# Editing a minibinder against a ribonuclease P protein component

Our target is a ribonuclease P protein component from Gigasporaceae.

Target sequence: MLNFSIRQRITTVAVLIFNQNNKRWLVSKGKKPTESKETKGVTKPPKPVPYLLLKDTHSIDDDTLRGIMTNRTFPRIRNDLFTLIVRPWRENDTYYTKKSREIITTYRLQTVVSKKLVSKLATVRNRIKRRIREAARYALPSVGRVRHDYLFLAGLNVYNVSWKELCVAVENAVGNPKLYKTGNRPDR

Starting binder: SLDEYEAMLEKEALEKILPNAKENHELIVAQGGSGKAIAKQYEEFMEYVQSLIDELEAKLDAAEAAQ

Here is the predicted structure of the unmutated complex.
Amino acid sequence: MLNFSIRQRITTVAVLIFNQNNKRWLVSKGKKPTESKETKGVTKPPKPVPYLLLKDTHSIDDDTLRGIMTNRTFPRIRNDLFTLIVRPWRENDTYYTKKSREIITTYRLQTVVSKKLVSKLATVRNRIKRRIREAARYALPSVGRVRHDYLFLAGLNVYNVSWKELCVAVENAVGNPKLYKTGNRPDR
Amino acid sequence: SLDEYEAMLEKEALEKILPNAKENHELIVAQGGSGKAIAKQYEEFMEYVQSLIDELEAKLDAAEAAQ
């Protein structure tokens, strides 16, 4: 099967960069496999990926996080890798960065990995958290909405899933219109 | 060709990202102050996405001219 990307119809910026690297790598160096996370082989981009937009991902405060986890009415998307729960901010909600106390103008992101249900090993849980955070850094500017909280309840399968599949799953979840129904969304 | 079809699908998908990013950009700009730096990053992101679209358009144009 030559074209798994056509079947998936993936639009994640990370995946597009990966696809372009694979084509140049295969043509110029023969059929050596390339690393899925390589960004250095990107052909002639006029500017680097706007990685800085996502660098300071802001976590969700504990009280709000508890409310998200207990309130079953918040919209959610479930797949083999995680459950994504999205909470729209209320019109008057204002959140501040922890260090500089600046207003957060975009969104907040939290990944939760259960010790009991997923892994007692901190190294396993931290890898899962990192992989979700990295995929979400590309997905949120692309298909996400500002003034929302994004909670990922991640499962063990995130540990070994391919980067391409993880990016697809995160983008499809974040961009799912069910998360953003008008009747449940605060003023944007 | 299959490569051309793939490029067209990727271009169409990227073109759907820009309206969403524009909506978010407008909301960030409305907040002023600390939002100005983030708004500039969204502008750079949209420029980057447009550059990917332009590359895919050039590829499709070159393939058409080769026929």

Every structure and binding effect here is predicted from computer models, and none is measured.

## 1. Q41I and Y42F

Together, Q41I and Y42F have essentially no effect on predicted binding. On the binder's second helix, isoleucine keeps Q41's packing against target L53 but loses its backbone hydrogen bond and its contact with L52. Phenylalanine trades target L53 for L54 and P141 as the binder shifts. Gains and losses may cancel, and the starting design remains the running best.

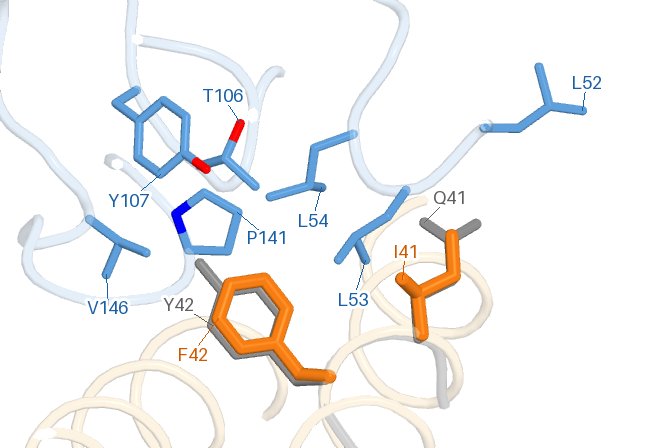
Q41I and Y42F near target L52, L53, L54 and P141, with old side chains gray, new ones orange and target residues blue. Dashes in these pictures mark polar contacts in a single prediction; the text counts only contacts that most of the models share.

## 2. L27Y, S34I and V49L

With L27Y, S34I and V49L, the design is predicted to bind less well than the running best. Binder position 27 still meets target V146, and L49 only grazes target V13. I34 swaps serine's hydrogen bond to the target's I103 backbone for packing, while binder Q31 loses its bond to target T105. Those lost bonds may matter, but we can't single out one edit.

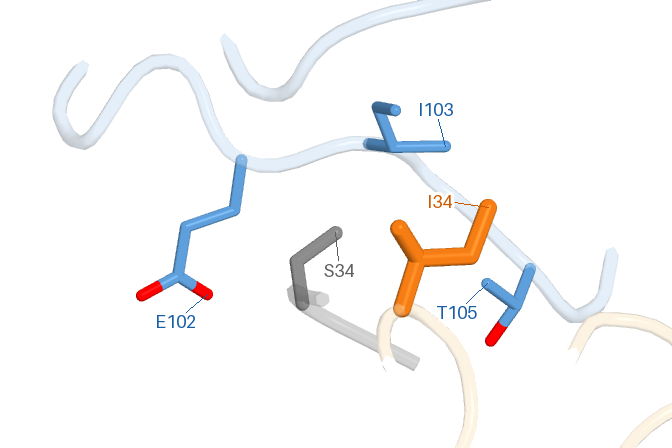
S34I beside target E102, I103 and T105.

## 3. A37K and I38V

Now we make A37K and I38V, and the predicted hold on the target is tighter. On the second helix, K37 merely brushes target D56, while the smaller V38 settles against target T106, which isoleucine hardly reached. The binder shifts, gaining contacts with target T11 and Q20 and losing a salt bridge to K47. Perhaps it sits more snugly. Both edits carry forward.

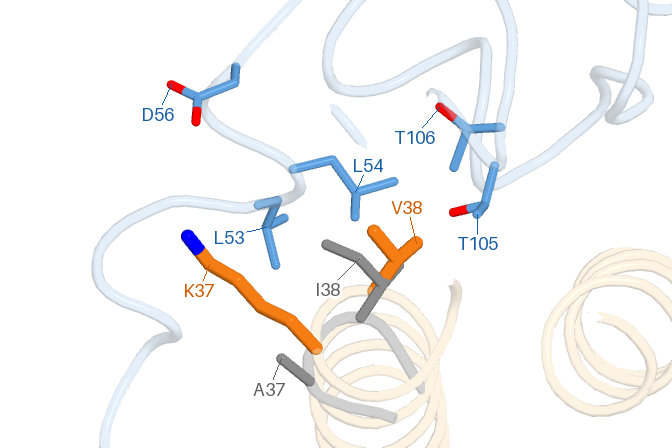
A37K and I38V near target L53, D56, T105 and T106.

## 4. N20I, E23K and Q41Y

Once N20I, E23K and Q41Y are made, the modelled interaction is undermined. On the binder's first helix, I20 still touches target V143 but cannot make asparagine's hydrogen bonds to the S142 and G144 backbone. Position 23 has no lasting contact either way. Y41 gains target P50 and L53, yet packing on T11, L16 and P141 slips elsewhere. The cause could lie in either helix.

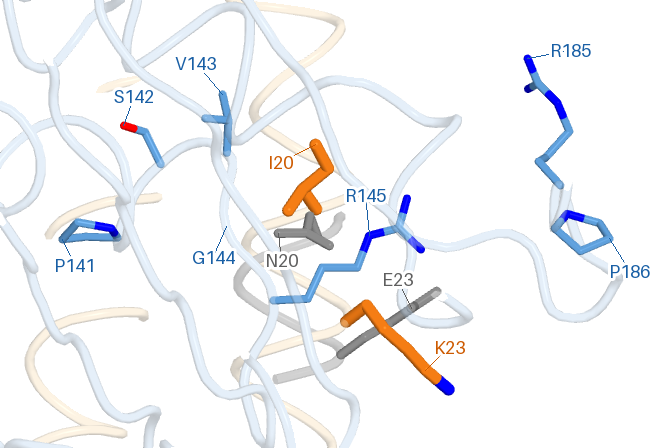
N20I and E23K near target S142, V143, G144 and R145.

## 5. N20I and E23K

N20I and E23K, with Q41 left alone, roughly match the running best in predicted binding. The same two hydrogen bonds disappear, but binder V38 gains target L54, and Y42 gains target L52 and a bond to the P141 backbone, which may compensate. The comparison points to Q41Y as the previous design's burden. We keep design 3.

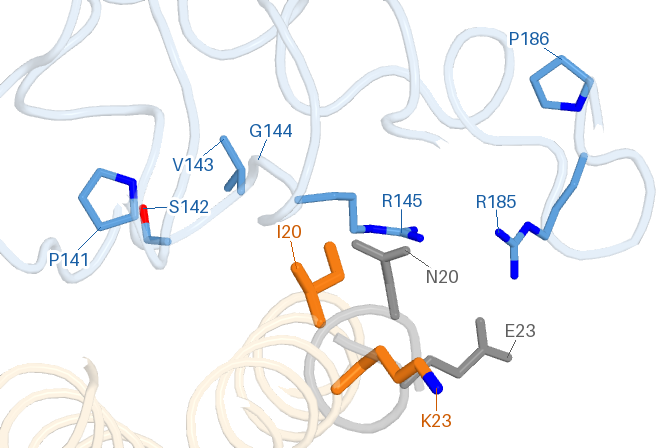
N20I and E23K beside target P141, S142, V143 and G144.

## 6. E23K and N24L

If I had to sum up the prediction for E23K with N24L, it'd be much worse. No reliable bound arrangement emerges. Binder N24 normally packs against target R145 and V146 and hydrogen-bonds to the G144 and V146 backbone, which leucine's side chain cannot do. Since design 5 tolerates E23K, I suspect N24L.

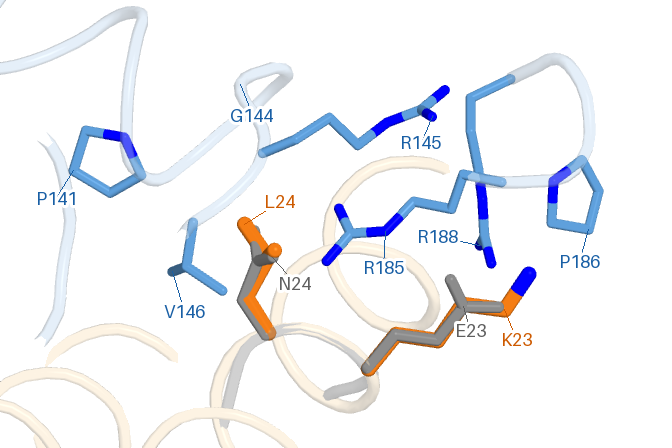
E23K and N24L laid onto the earlier design's pose, near target G144, R145 and V146.

## 7. P19A

P19A improves predicted binding. Neither residue makes steady contact with the target, and binder L52 actually loses target Q20, so the contacts don't explain it. Proline disrupts a helix's backbone hydrogen bonding, and alanine may steady the first helix just before N20 and N24. This becomes the running best.

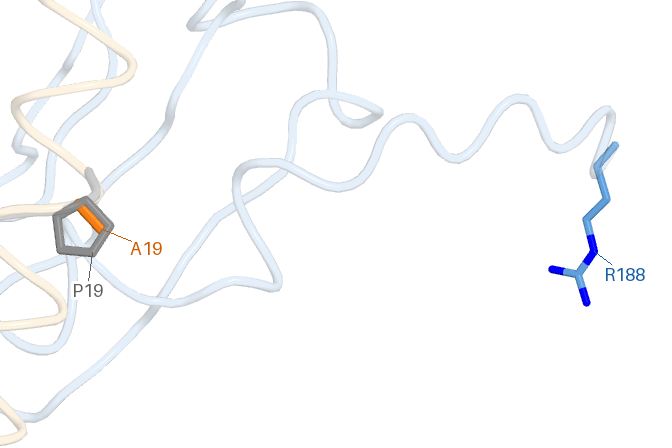
P19A with target R188.

## 8. Q41F

With Q41F, binding is expected to be weaker than in the running best. Binder Q41 rests against target L52, and phenylalanine adds L53 and P141. That sounds attractive for a hydrophobic patch, but the binder also moves, so the rigid ring may be accommodated at the expense of the overall fit.

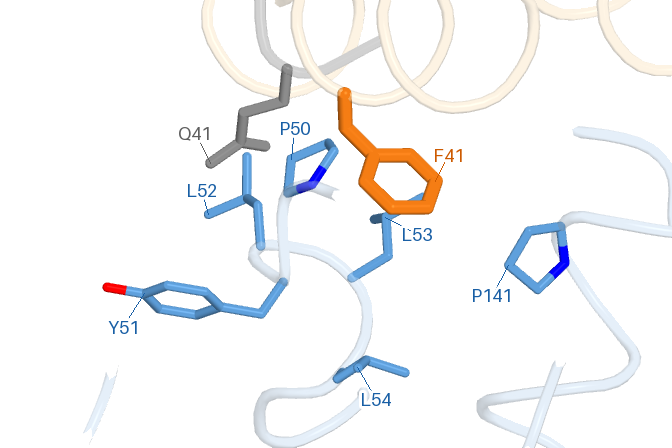
Q41F among target L52, L53 and P141.

## 9. E10V

We change E10 to valine, and the predicted grip is looser. This first-helix position leaves target T11 for V13, while binder F45 loses target P141 and binder Y48 loses target I17. A polar side chain may position this end better, near the target's T11 and positively charged R9.

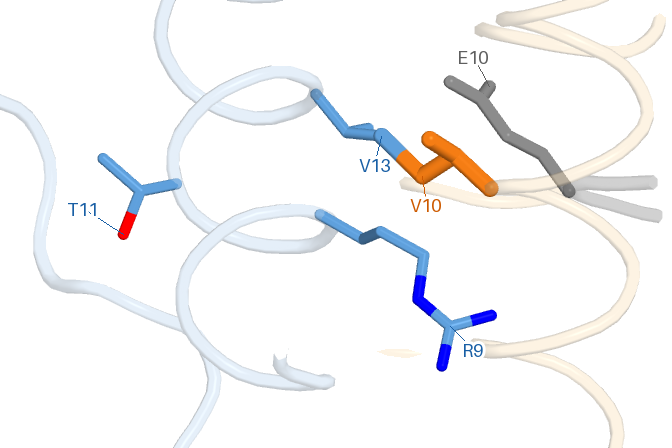
E10V near target R9, T11 and V13.

## 10. F45A

Once F45A is made, the modelled interaction is severely weakened. Binder F45, on the second helix, lies against target P50, L52, P141 and S142, bridging two stretches of the target's chain. Alanine only skims target Y51. Binder I17 and V49 pick up Y51, but apparently cannot replace the ring.

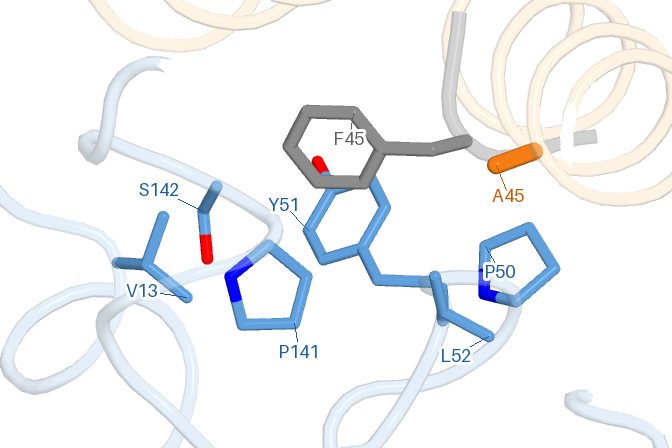
F45A among target P50, Y51, L52, P141 and S142.

## 11. Q41Y

Q41Y alone is predicted to underperform the running best. Tyrosine packs on target L52 just as glutamine does, so the contacts offer no explanation. Still, this agrees with designs 4 and 8: binder position 41 seems to dislike aromatic rings.

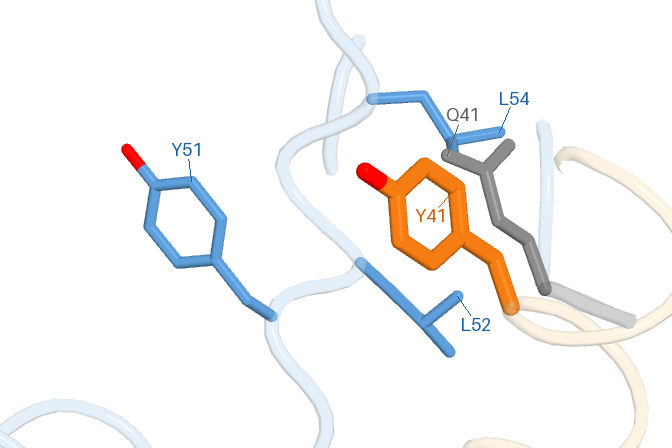
Q41Y beside target Y51, L52 and L54.

## 12. E10D, L27V and Y42W

In a word, the prediction for E10D, L27V and Y42W is better. Binder D10 keeps its packing on target T11 and adds a hydrogen bond to it, plus a salt bridge to R9. V27 keeps target V146 and adds R147, which binder Q31 now hydrogen-bonds to.

Where Y42 meets only target L52, tryptophan's broad ring also reaches T106, Y107, P141 and V146, tying several loops to the binder's second helix. Any of the three edits could contribute, and all carry forward.

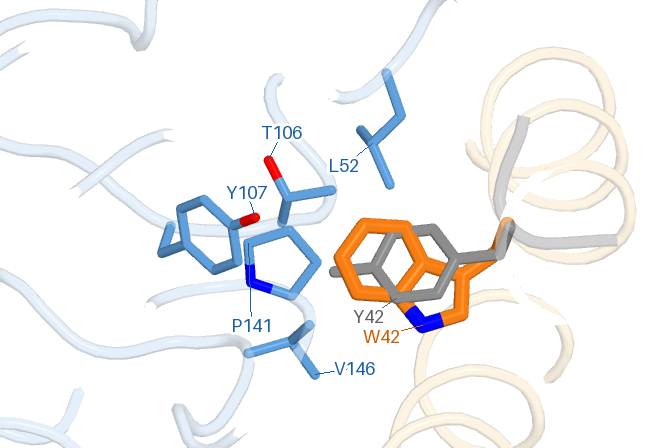
Y42W among target L52, T106, Y107, P141 and V146.

## 13. N20M

N20M weakens predicted binding. Methionine gives up the hydrogen bonds to the target's S142 and G144 backbone and only brushes that stretch. Binder Q41, now engaging target Y51 and K55 in the running best, loses both. Isoleucine at least keeps its packing on V143 in design 5, so losing both bonds and packing may be the problem.

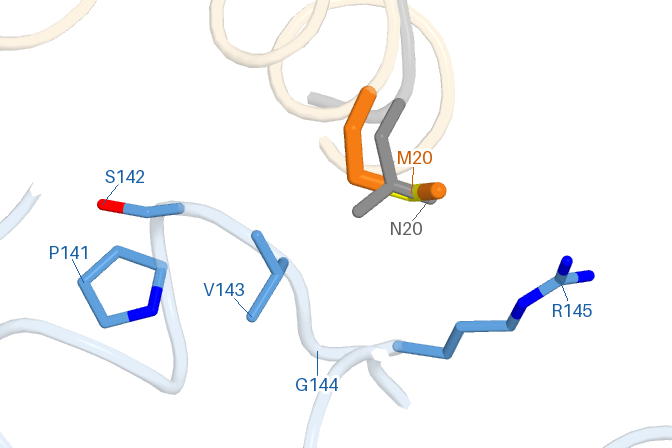
N20M beside target S142, V143, G144 and R145.

## 14. N24Y and S34R

With N24Y and S34R, computed binding is far poorer than in the running best. Again there is no dependable bound structure. Tyrosine replaces the small amide that bonds to the target's G144 and V146 backbone, and arginine replaces a serine tucked against target I103. The echo of design 6 implicates position 24, though S34R may share the blame.

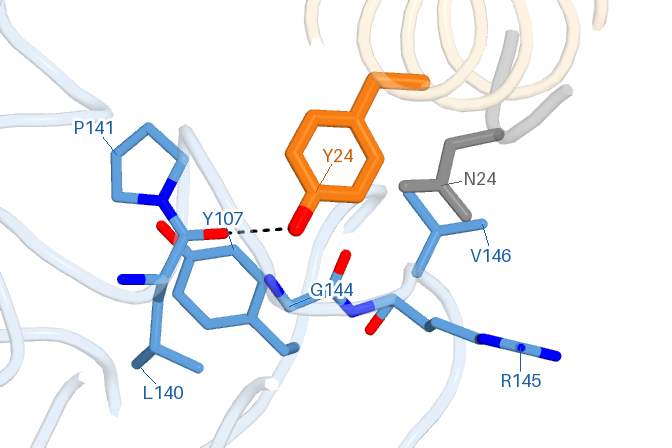
N24Y near target Y107, G144, R145 and V146.

## 15. F45G

The edit is F45G, and the predicted hold is much looser. The ring's packing on target L52, L53, P141 and S142 gives way to glancing contacts, and binder Q41 and Y48 lose their hydrogen bonds. Glycine may also loosen the helix, but alanine's similar outcome suggests the missing ring is the main cost.

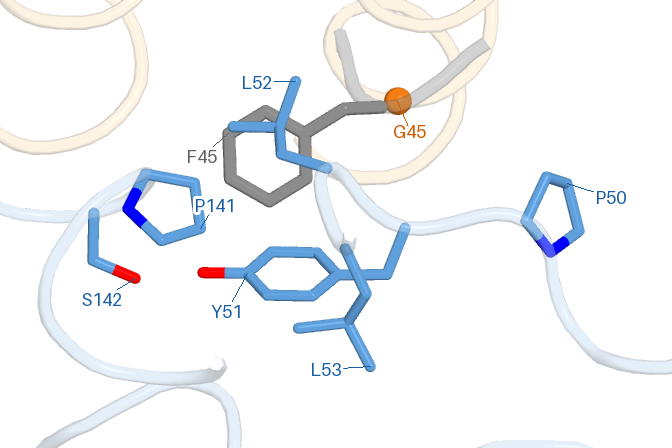
F45G among target L52, L53, P141 and S142.

## 16. I17N, Q31L and Y48D

Once I17N, Q31L and Y48D are made, the modelled interaction is weaker. Binder N17 loses firm packing on target S142. L31 still touches target T105 but cannot hydrogen-bond to it or to R147. D48 keeps only target P50, giving up tyrosine's contacts with target I17, K47 and Q20. Each edit removes something, so we can't apportion the loss.

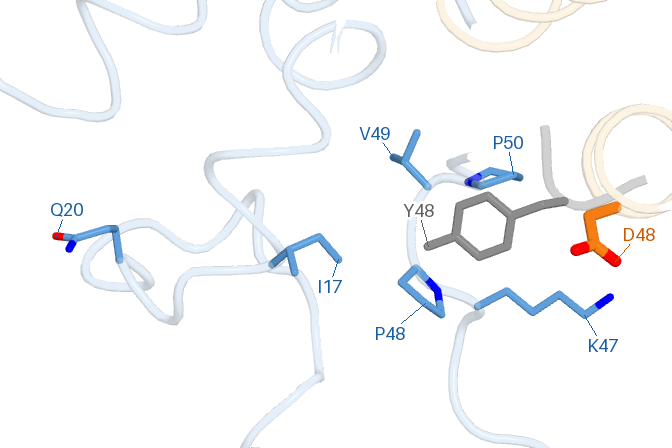
Y48D near target I17, Q20, K47 and P50.

## What this target wants

The overall best is design 12, carrying E10D, P19A, L27V, A37K, I38V and Y42W. It is predicted to bind far better than the start, with a confidently modelled interface.

Final binder: SLDEYEAMLDKEALEKILANAKENHEVIVAQGGSGKKVAKQWEEFMEYVQSLIDELEAKLDAAEAAQ

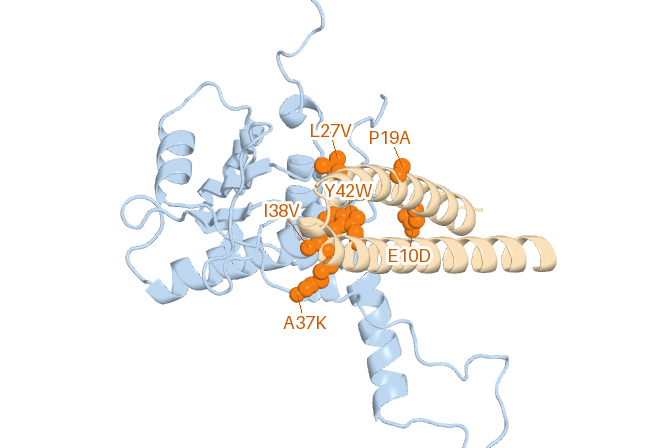
The final complex, with the target pale blue, the binder pale orange and side chains that differ from the start as orange spheres.

On the binder's first helix, the predictions favor asparagine at 24, and less strictly at 20, to hydrogen-bond with the target's backbone from S142 to V146. They favor an acidic residue at 10, facing target R9 and T11, and alanine over proline at 19.

On the second helix, they favor phenylalanine at 45 against target L52 and P141. W42, V27, K37 and V38 belong to the favored design too, though each arrives with other edits. Likewise, I17, Q31 and Y48 look worth keeping as a group.

They disfavor shrinking F45, replacing N24, valine at 10, methionine at 20 and aromatic rings at 41. In these models, the target prefers large rings at particular sites, with polar side chains meeting its exposed backbone.